The target is a carbohydrate isomerase.

Target sequence: MSLYVIVAVRKESVSGHIAYVRLGQAVRGVPGWISEPMTAAASEVVELIKGGAEVETAISVDGLTVASRAVRVLVDDDGREHLASAPVPSSTQHTLFDLPEF

Starting minibinder: DKNNKIYFTIFPFNISGREIIFIGPELKSEEELEEYAKKVVKAIKKIMLEQNGKVDEKEFKELVEEVERKVELLKQ

A model of the two together, with the target as the first chain:
Amino acid sequence: MSLYVIVAVRKESVSGHIAYVRLGQAVRGVPGWISEPMTAAASEVVELIKGGAEVETAISVDGLTVASRAVRVLVDDDGREHLASAPVPSSTQHTLFDLPEF
Amino acid sequence: DKNNKIYFTIFPFNISGREIIFIGPELKSEEELEEYAKKVVKAIKKIMLEQNGKVDEKEFKELVEEVERKVELLKQ
């Protein structure tokens, strides 16, 4: 079962929404990337999520890359779909928007 | 051969009911893998503190043993 992981983002300058991501693919329990992170449009990730794919963000913990927070699709007032981090009951505020920009 | 082996690590763990997945860099030797594993152990402790406010010593010991098992699998 494949897992998609976002490691970096590019934000749209006017709206602040995620326009592009660096998206890698892995399998739980299998070392290494199936697909090394590559640039994908946010709309491609939206379609993956709507199709049932698991997408998570990578965060930094003591300099290590850790995937732990799911990515969801939100719909804004204009009816447009955008990426966001799922809420978690944690004191940490690491979200999709806190990832390195490219 | 082991001297030229490259390790990619994707380490999923269940920490207090939440899945935490460590995504390792490219590691070039068993030494680098072991150093990475020590960092993973430290990060697990930090995550437990952030999520739970404390470190359950039994759970931490079990997670350390899991790190050790995953390291041995990568050496094979």
């Amino acid at each position: 079962m494949s897992l998609y992981v976002i490691v970096a983002v590019r934000k749209e300058s006017v709206s602040g929404h995620i326009a592009y991501v660096r998206l890698g693919q892995a399998v739980r329990g299998v070392p290494g990337w199936i697909s090394e992170p590559m640039t994908a449009a946010a709309s491609e990730v939206v379609e993956l999520i709507k199709g049932g794919a698991e997408v998570e963000t990578a965060i930094s913990v003591d300099g290590l890359t850790v995937a732990s927070r799911a990515v969801r699709v939100l719909v804004d007032d204009d009816g447009r779909e955008h990426l966001a981090s799922a809420p978690v009951p944690s004191s940490t505020q690491h979200t999709l928007f806190d990832l390195p920009e490219f | 051969d082991k001297n030229n082996k490259i390790y990619f690590t994707i380490f999923p763990f269940n920490i207090s009911g939440r899945e935490i997945i460590f995504i390792g860099p490219e590691l070039k030797s068993e030494e680098e893998l072991e150093e990475y594993a020590k960092k993973v152990v430290k990060a697990i402790k930090k995550i437990m503190l952030e999520q739970n406010g404390k470190v359950d010593e039994k759970e931490f010991k079990e997670l350390v043993e899991e790190v050790e098992r995953k390291v041995e699998l990568l050496k094979q």

Every structure and binding outcome described here is a computed prediction, not a measurement.

## Variant 1

The binder's loop residue Ile10 rests on target Ala26, and Tyr36, in its first helix, lies against target Leu64. What does Ile10Leu/Tyr36Phe do?

It ranks far worse than the start, with no reliable binding arrangement predicted. Both swaps are chemically mild, one moving a branch and the other removing a hydroxyl, and neither can be singled out as the cause.

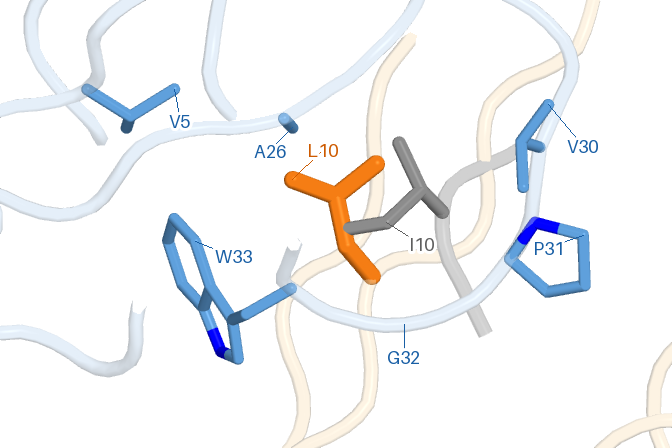
Ile10Leu, with the old side chain gray, the new one orange and target residues, including Ala26, Pro31 and Trp33, blue. In every panel, a dashed line is a polar contact in that particular model; some don't hold up in repeat predictions, and the text doesn't count them.

## Variant 2

In the binder's first helix, Ala43 touches target Val61 and the backbone of Glu50 hydrogen-bonds to target Ser91. How does Ala43Leu/Glu50Thr fare?

Far worse than the start, and its placement on the target is uncertain. Leucine may crowd Val61, or the beta-branched threonine may unsettle the helix.

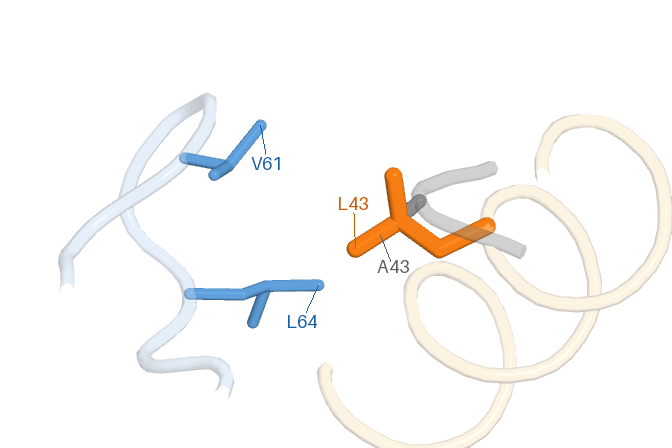
Ala43Leu beside target Val61 and Leu64.

## Variant 3

The binder's loop residue Phe8 only grazes target Pro31 and Gly32, while Ile20, in its second strand, brushes target Val66, Ala67 and Ser68. What follows from Phe8Gly/Ile20Phe?

The variant ranks better and becomes the current lead. Phe20 settles against target Val66 and Ser68, and Gly8 skims target Gly29. Binder Gly24 gains a backbone hydrogen bond with target Gly32, and binder Glu26 meets target Pro31, although Ile10 and Ile21 lose their packing on target Ala26 and Ala67. The ring may cover the target strand more fully while glycine lets the loop adjust, but the credit cannot be divided.

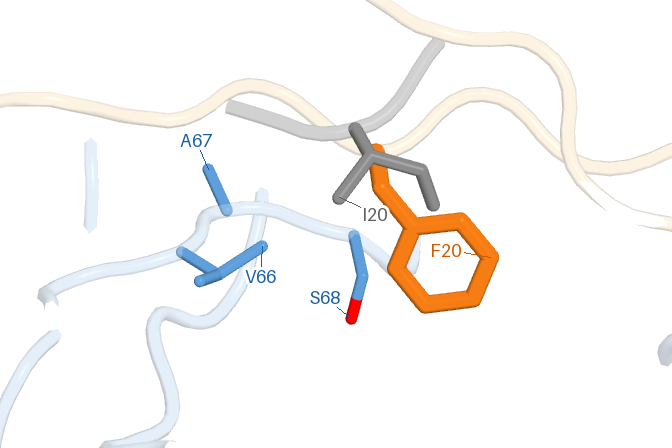
Ile20Phe beside target Val66, Ala67 and Ser68.

## Variant 4

Binder Arg18, in the second strand, leans on target Val88. The loop residue Ile23 contacts target Val5 and Thr65 and pairs its backbone with the latter. Where does Arg18Thr/Ile23Ser rank?

Far worse than the current lead, with no dependable fit to inspect. A small polar serine probably cannot replace isoleucine's nonpolar packing, though losing the arginine may also matter.

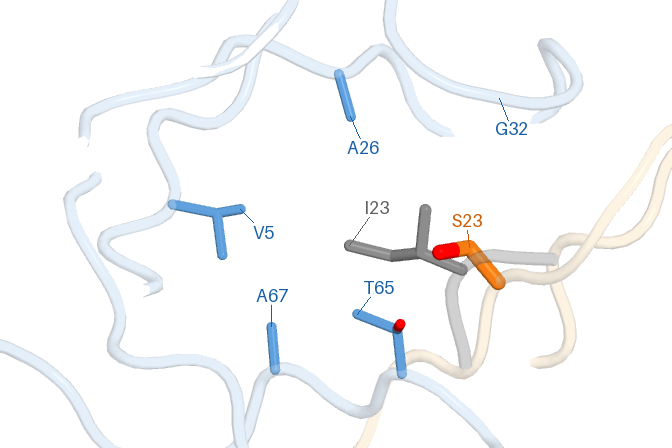
Ile23Ser, laid onto the earlier design's pose, near target Val5, Ala26 and Thr65.

## Variant 5

Phe22, in the binder's second strand, lies across target Leu64 and Val66. What happens when Phe22Tyr adds a hydroxyl?

The design ranks worse, and its position on the target becomes unclear. A likely reason is that the hydroxyl would shed water near these nonpolar side chains without finding a hydrogen-bond partner.

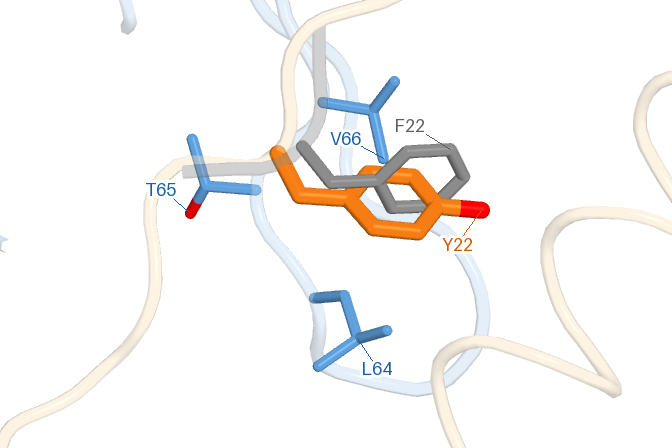
Phe22Tyr beside target Leu64, Thr65 and Val66.

## Variant 6

The binder's strand residue Glu19 forms a salt bridge with target Arg28 but sits near the like charges of target Glu54 and Glu56. Ile23 still touches target Val5 and Thr65. How does Glu19Asn/Ile23Asn compare?

It ranks far worse and yields no trustworthy complex. Neutralizing position 19 would remove attraction along with repulsion. A polar residue at 23 is again a suspect, though again it is not tested alone.

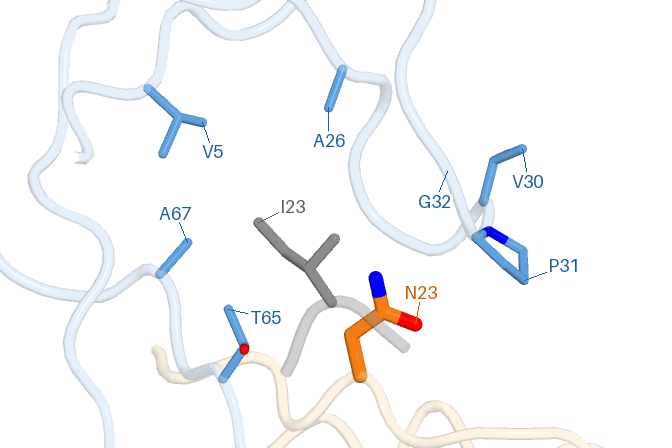
Ile23Asn near target Val5, Ala26, Gly32 and Thr65.

## Variant 7

In the current lead, binder Ile10 lies against Val27 and Arg28 of a target loop. What comes of Ile10Asn?

This swap ranks better and is carried forward. Asn10 hydrogen-bonds to the backbone of target Val27, Val30 and Gly32, pairs its own backbone with Gly29, and touches Val30 and Pro31. Binder Arg18 and Glu19 gain hydrogen bonds to target Ser68, while binder Glu26 leaves Pro31. An amide both donates and accepts hydrogen bonds, which likely suits the loop's exposed backbone as a hydrocarbon cannot.

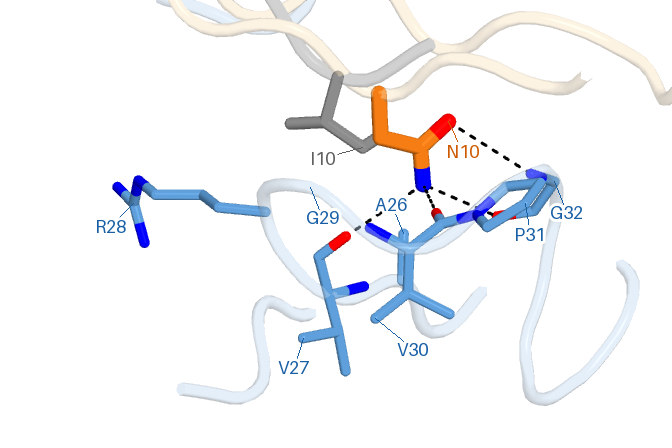
Ile10Asn beside the target loop from Val27 to Gly32.

## Variant 8

Binder Phe22 covers target Leu64 and Val66, and binder Ala43 meets target Val61. What is the effect of enlarging both with Phe22Trp/Ala43Phe?

The ranking is far worse, and no convincing bound structure emerges. One or both rings may be too large for the space against these target strands.

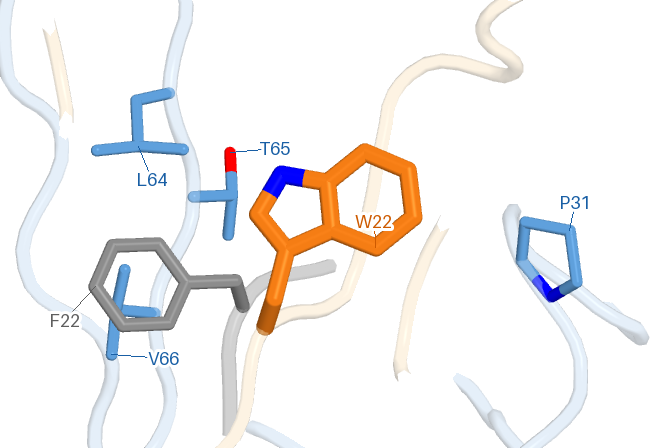
Phe22Trp near target Pro31, Leu64 and Val66.

## Variant 9

Ile21, in the binder's second strand, touches target Arg28 and pairs its backbone with target Ala67. Binder Val67, in the second helix, has no lasting target contact. How does Ile21Leu/Val67Leu do?

It ranks better, giving a new current lead. Leu21 keeps the backbone pairing but leaves Arg28, and Leu67 stays off the interface. Binder Pro12 now meets Arg28, which loses its salt bridge to binder Glu19, and Ile23 reaches target Ala26 and Gly32. The gain may come from neighbors settling differently or from packing within the binder.

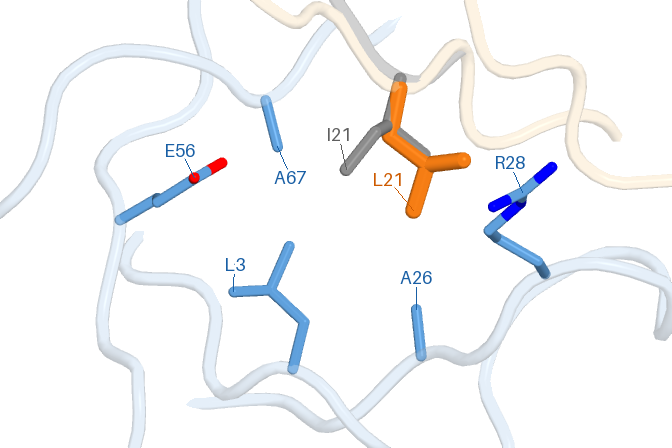
Ile21Leu near target Leu3, Arg28 and Ala67.

## Variant 10

Binder Ile23 now nestles among target Val5, Ala26, Gly32, Trp33 and Thr65, while Ile47, in the first helix, scarcely reaches target Val61 and Val66. What does Ile23Met/Ile47Trp bring?

A far worse ranking. Trp47 gains contact with target Ile59 and Val61, but Met23 retains only Trp33 and Thr65, and binder Phe22 slips off target Leu64. Unbranched methionine may fill the hollow poorly, or tryptophan may displace its neighbors.

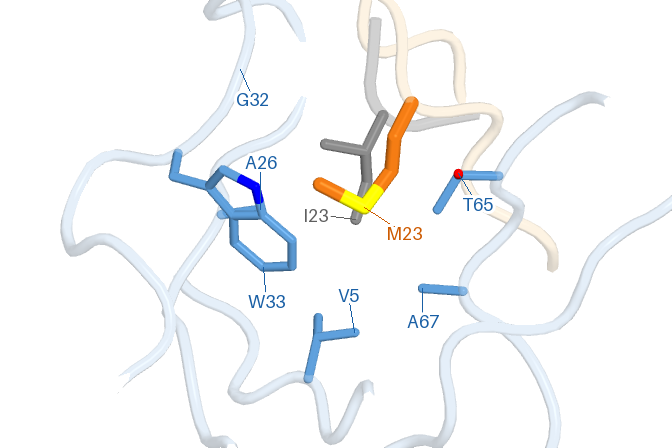
Ile23Met among target Val5, Ala26, Trp33 and Thr65.

## Variant 11

Phe22His puts a smaller ring where the binder's phenylalanine rests on target Leu64 and Val66. How does it rank?

Far worse. His22 makes only glancing contact with target Thr65 and Val66, and the return of the salt bridge from binder Glu19 to target Arg28 does not compensate. Together with tyrosine, this suggests that the patch prefers a wholly nonpolar ring.

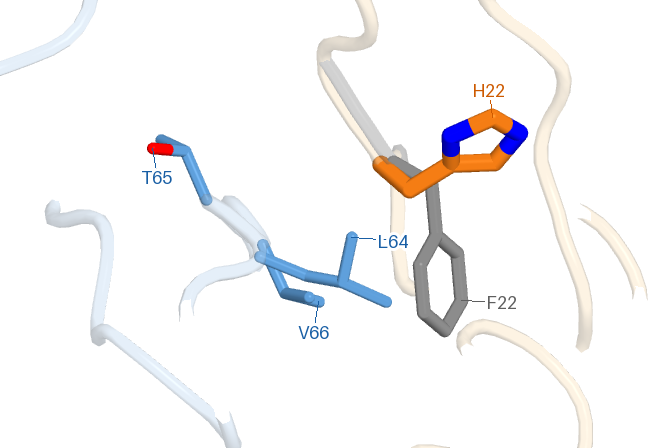
Phe22His beside target Leu64, Thr65 and Val66.

## Variant 12

Binder Leu21 holds the target only through its backbone bond with target Ala67. What does a larger side chain do in Leu21Tyr?

The variant ranks far worse. Tyr21 keeps that bond and adds packing on target Leu3, Arg28 and Ala67, but binder Arg18 loses target Gln93 and binder Glu50 loses target Thr92. Fitting the ring may shift the binder at the expense of contacts elsewhere.

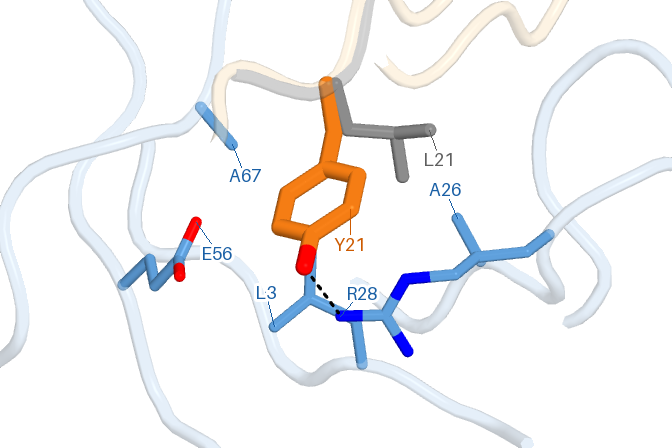
Leu21Tyr near target Leu3, Arg28 and Ala67.

## Variant 13

Binder Leu21 pairs with target Ala67, and Lys39, in the first helix, lies along target Leu64. What results from Leu21Glu/Lys39Leu?

This pair ranks far worse. Glu21 keeps the pairing and forms a salt bridge with target Arg28, and Leu39 still touches Leu64, so the contacts do not explain the drop. The cost of partly burying a charge is one possibility.

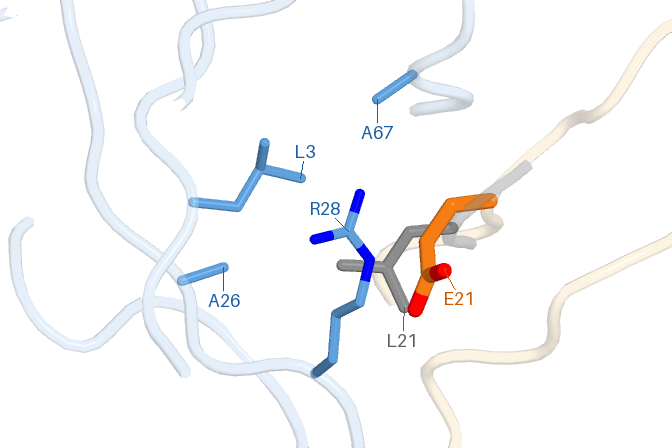
Leu21Glu near target Leu3, Ala26, Arg28 and Ala67.

## Variant 14

Leu21Trp places the largest side chain at the binder position paired with target Ala67. Where does that leave the design?

Far worse than the current lead. Trp21 keeps the pairing and spreads over target Leu3, Ala26, Val27 and Arg28, yet binder Glu50 loses its bond to target Thr92. As with tyrosine, extra local contact may come at the price of a poorer overall fit.

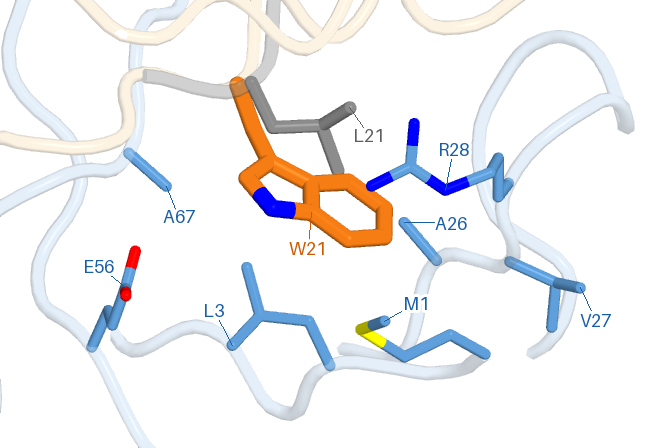
Leu21Trp near target Leu3, Ala26, Val27 and Arg28.

## Variant 15

Glu26, in a binder loop, rests on target Pro31 in the current lead. How does Glu26Trp fare?

It ranks far worse. Trp26 finds no stable hold on the target, and binder Arg18, Ile23 and Glu50 lose target Gln93, Ala26 and Thr92, respectively, despite small gains elsewhere. A flexible, water-friendly side chain probably suits this spot better than a bulky ring.

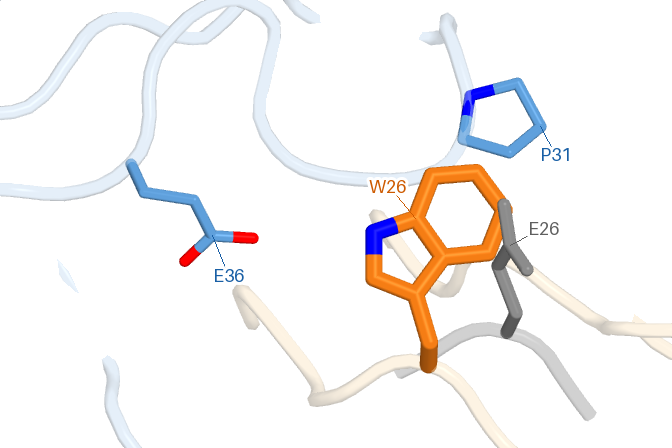
Glu26Trp with target Pro31 and Glu36.

## Variant 16

The binder's loop residue Thr9 lightly touches target Gly29, Val30 and Pro31, and Leu21 pairs with target Ala67. What does Thr9Glu/Leu21Ile change?

The ranking is about the same, so the current lead stays. Glu9 remains peripheral, Ile21 and binder Glu19 regain target Arg28, and Ile23 loses target Val5 and Ala26. These shifts may cancel. The tie also cautions against crediting Leu21 alone for the gain in variant 9.

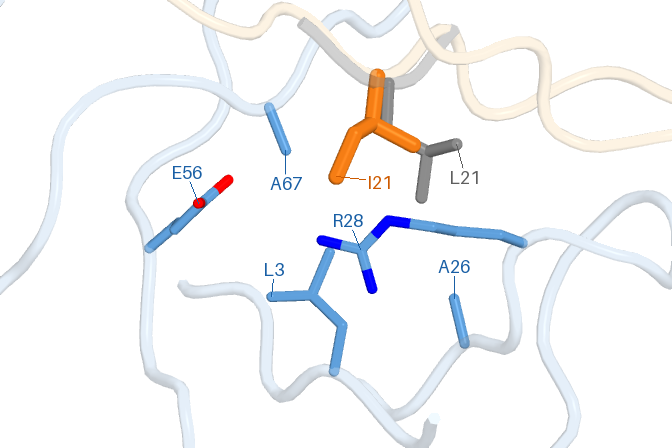
Leu21Ile near target Leu3, Arg28 and Ala67.

## Variant 17

Binder Asn10 bonds to the backbone of target Val27, Val30 and Gly32, and the backbone of binder Glu50 bonds to target Thr92. What happens with Asn10Trp/Glu50Gln?

The result is far worse. Trp10 lies on target Arg28, Pro31 and Gly32 without asparagine's hydrogen bonds, Gln50 drifts out of contact, and binder Pro12 loses Arg28. The missing loop bonds are a plausible cause, though either swap could contribute.

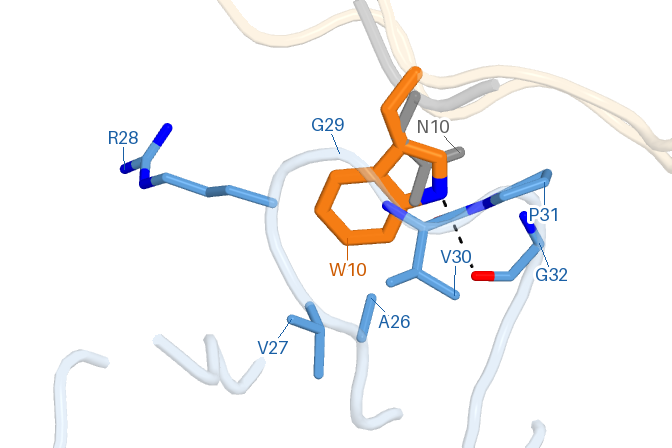
Asn10Trp beside target Arg28, Pro31 and Gly32.

## Variant 18

With binder Leu21 paired to target Ala67 and binder Ala43 against target Val61, how does Leu21Val/Ala43Glu compare?

It ranks far worse. Val21 keeps the pairing and touches target Leu3, Glu43 lies against target Val61 and Leu64, and binder Asn10 and Glu26 both come off target Pro31. A carboxylate on that nonpolar patch is probably costly, but valine's role cannot be separated.

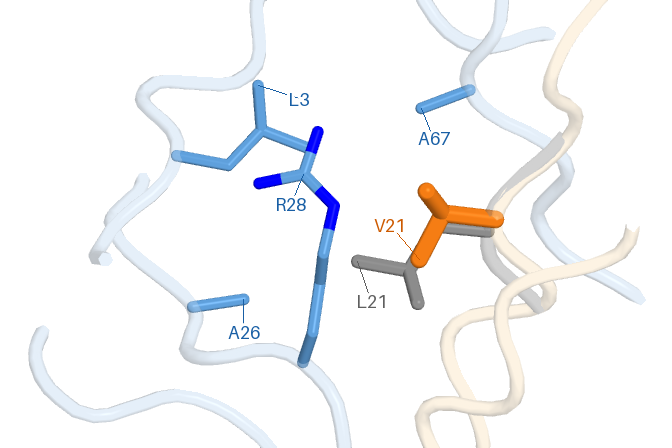
Leu21Val near target Leu3, Ala26 and Ala67.

## Variant 19

Binder Asn10 bonds to target Val27, Val30 and Gly32, while binder Lys39 leans on target Leu64. Where does Asn10Glu/Lys39Arg land?

It ranks worse. Glu10 bonds to the backbone of target Gly29 and Val30, and Arg39 keeps Leu64 while adding a bond to the backbone of target Asp62. Binder Ile23, however, loses packing on target Ala26 and Thr65. A carboxylate can only accept hydrogen bonds, so it may match the loop less well than an amide, though arginine could share the blame.

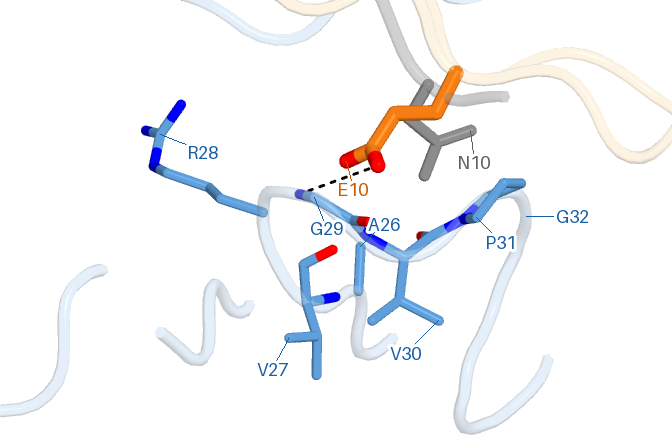
Asn10Glu beside target Gly29, Val30 and Pro31.

## What the target wants

The best design is variant 9, which carries Phe8Gly/Ile10Asn/Ile20Phe/Ile21Leu/Val67Leu. It ranks far better than the start, with a confidently predicted interface.

Final sequence: DKNNKIYGTNFPFNISGREFLFIGPELKSEEELEEYAKKVVKAIKKIMLEQNGKVDEKEFKELVEELERKVELLKQ

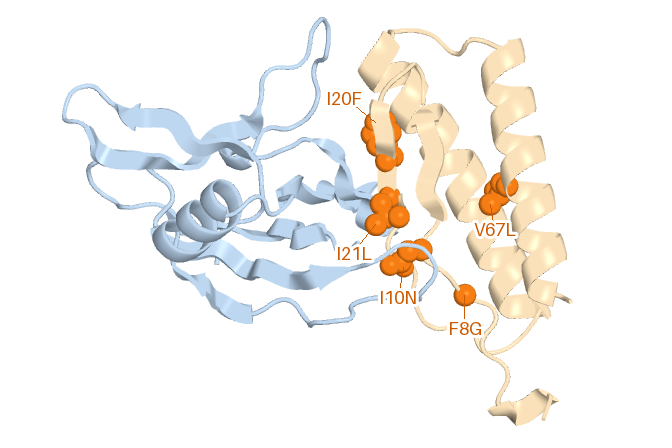
The final complex, with the target pale blue, the binder pale orange and side chains that differ from the start as orange spheres.

The predictions favor a binder whose backbone pairs with target Ala67, Thr65 and Gly32 through positions 21, 23 and 24, with well-fitted nonpolar side chains alongside. Phe20 covers target Val66 and Ser68, Phe22 covers target Leu64 and Val66, and Ile23 sits by target Val5 and Trp33. Leucine or isoleucine suits position 21. Facing the target loop from Val27 to Gly32, they favor a hydrogen-bonding asparagine at position 10, the only gain traced to a single swap. The best design also keeps a small Ala43 against target Val61, Tyr36 and Lys39 on target Leu64, and Lys46 in a salt bridge with target Asp62.

The predictions disfavor polar rings at binder position 22, large aromatics at 21 and tryptophan at 26. Less certainly, because those swaps come in pairs, they disfavor replacing Ile23 or adding bulk or charge at 43. Added contact at one position is not enough to improve predicted binding, and the rest of the interface needs to stay seated.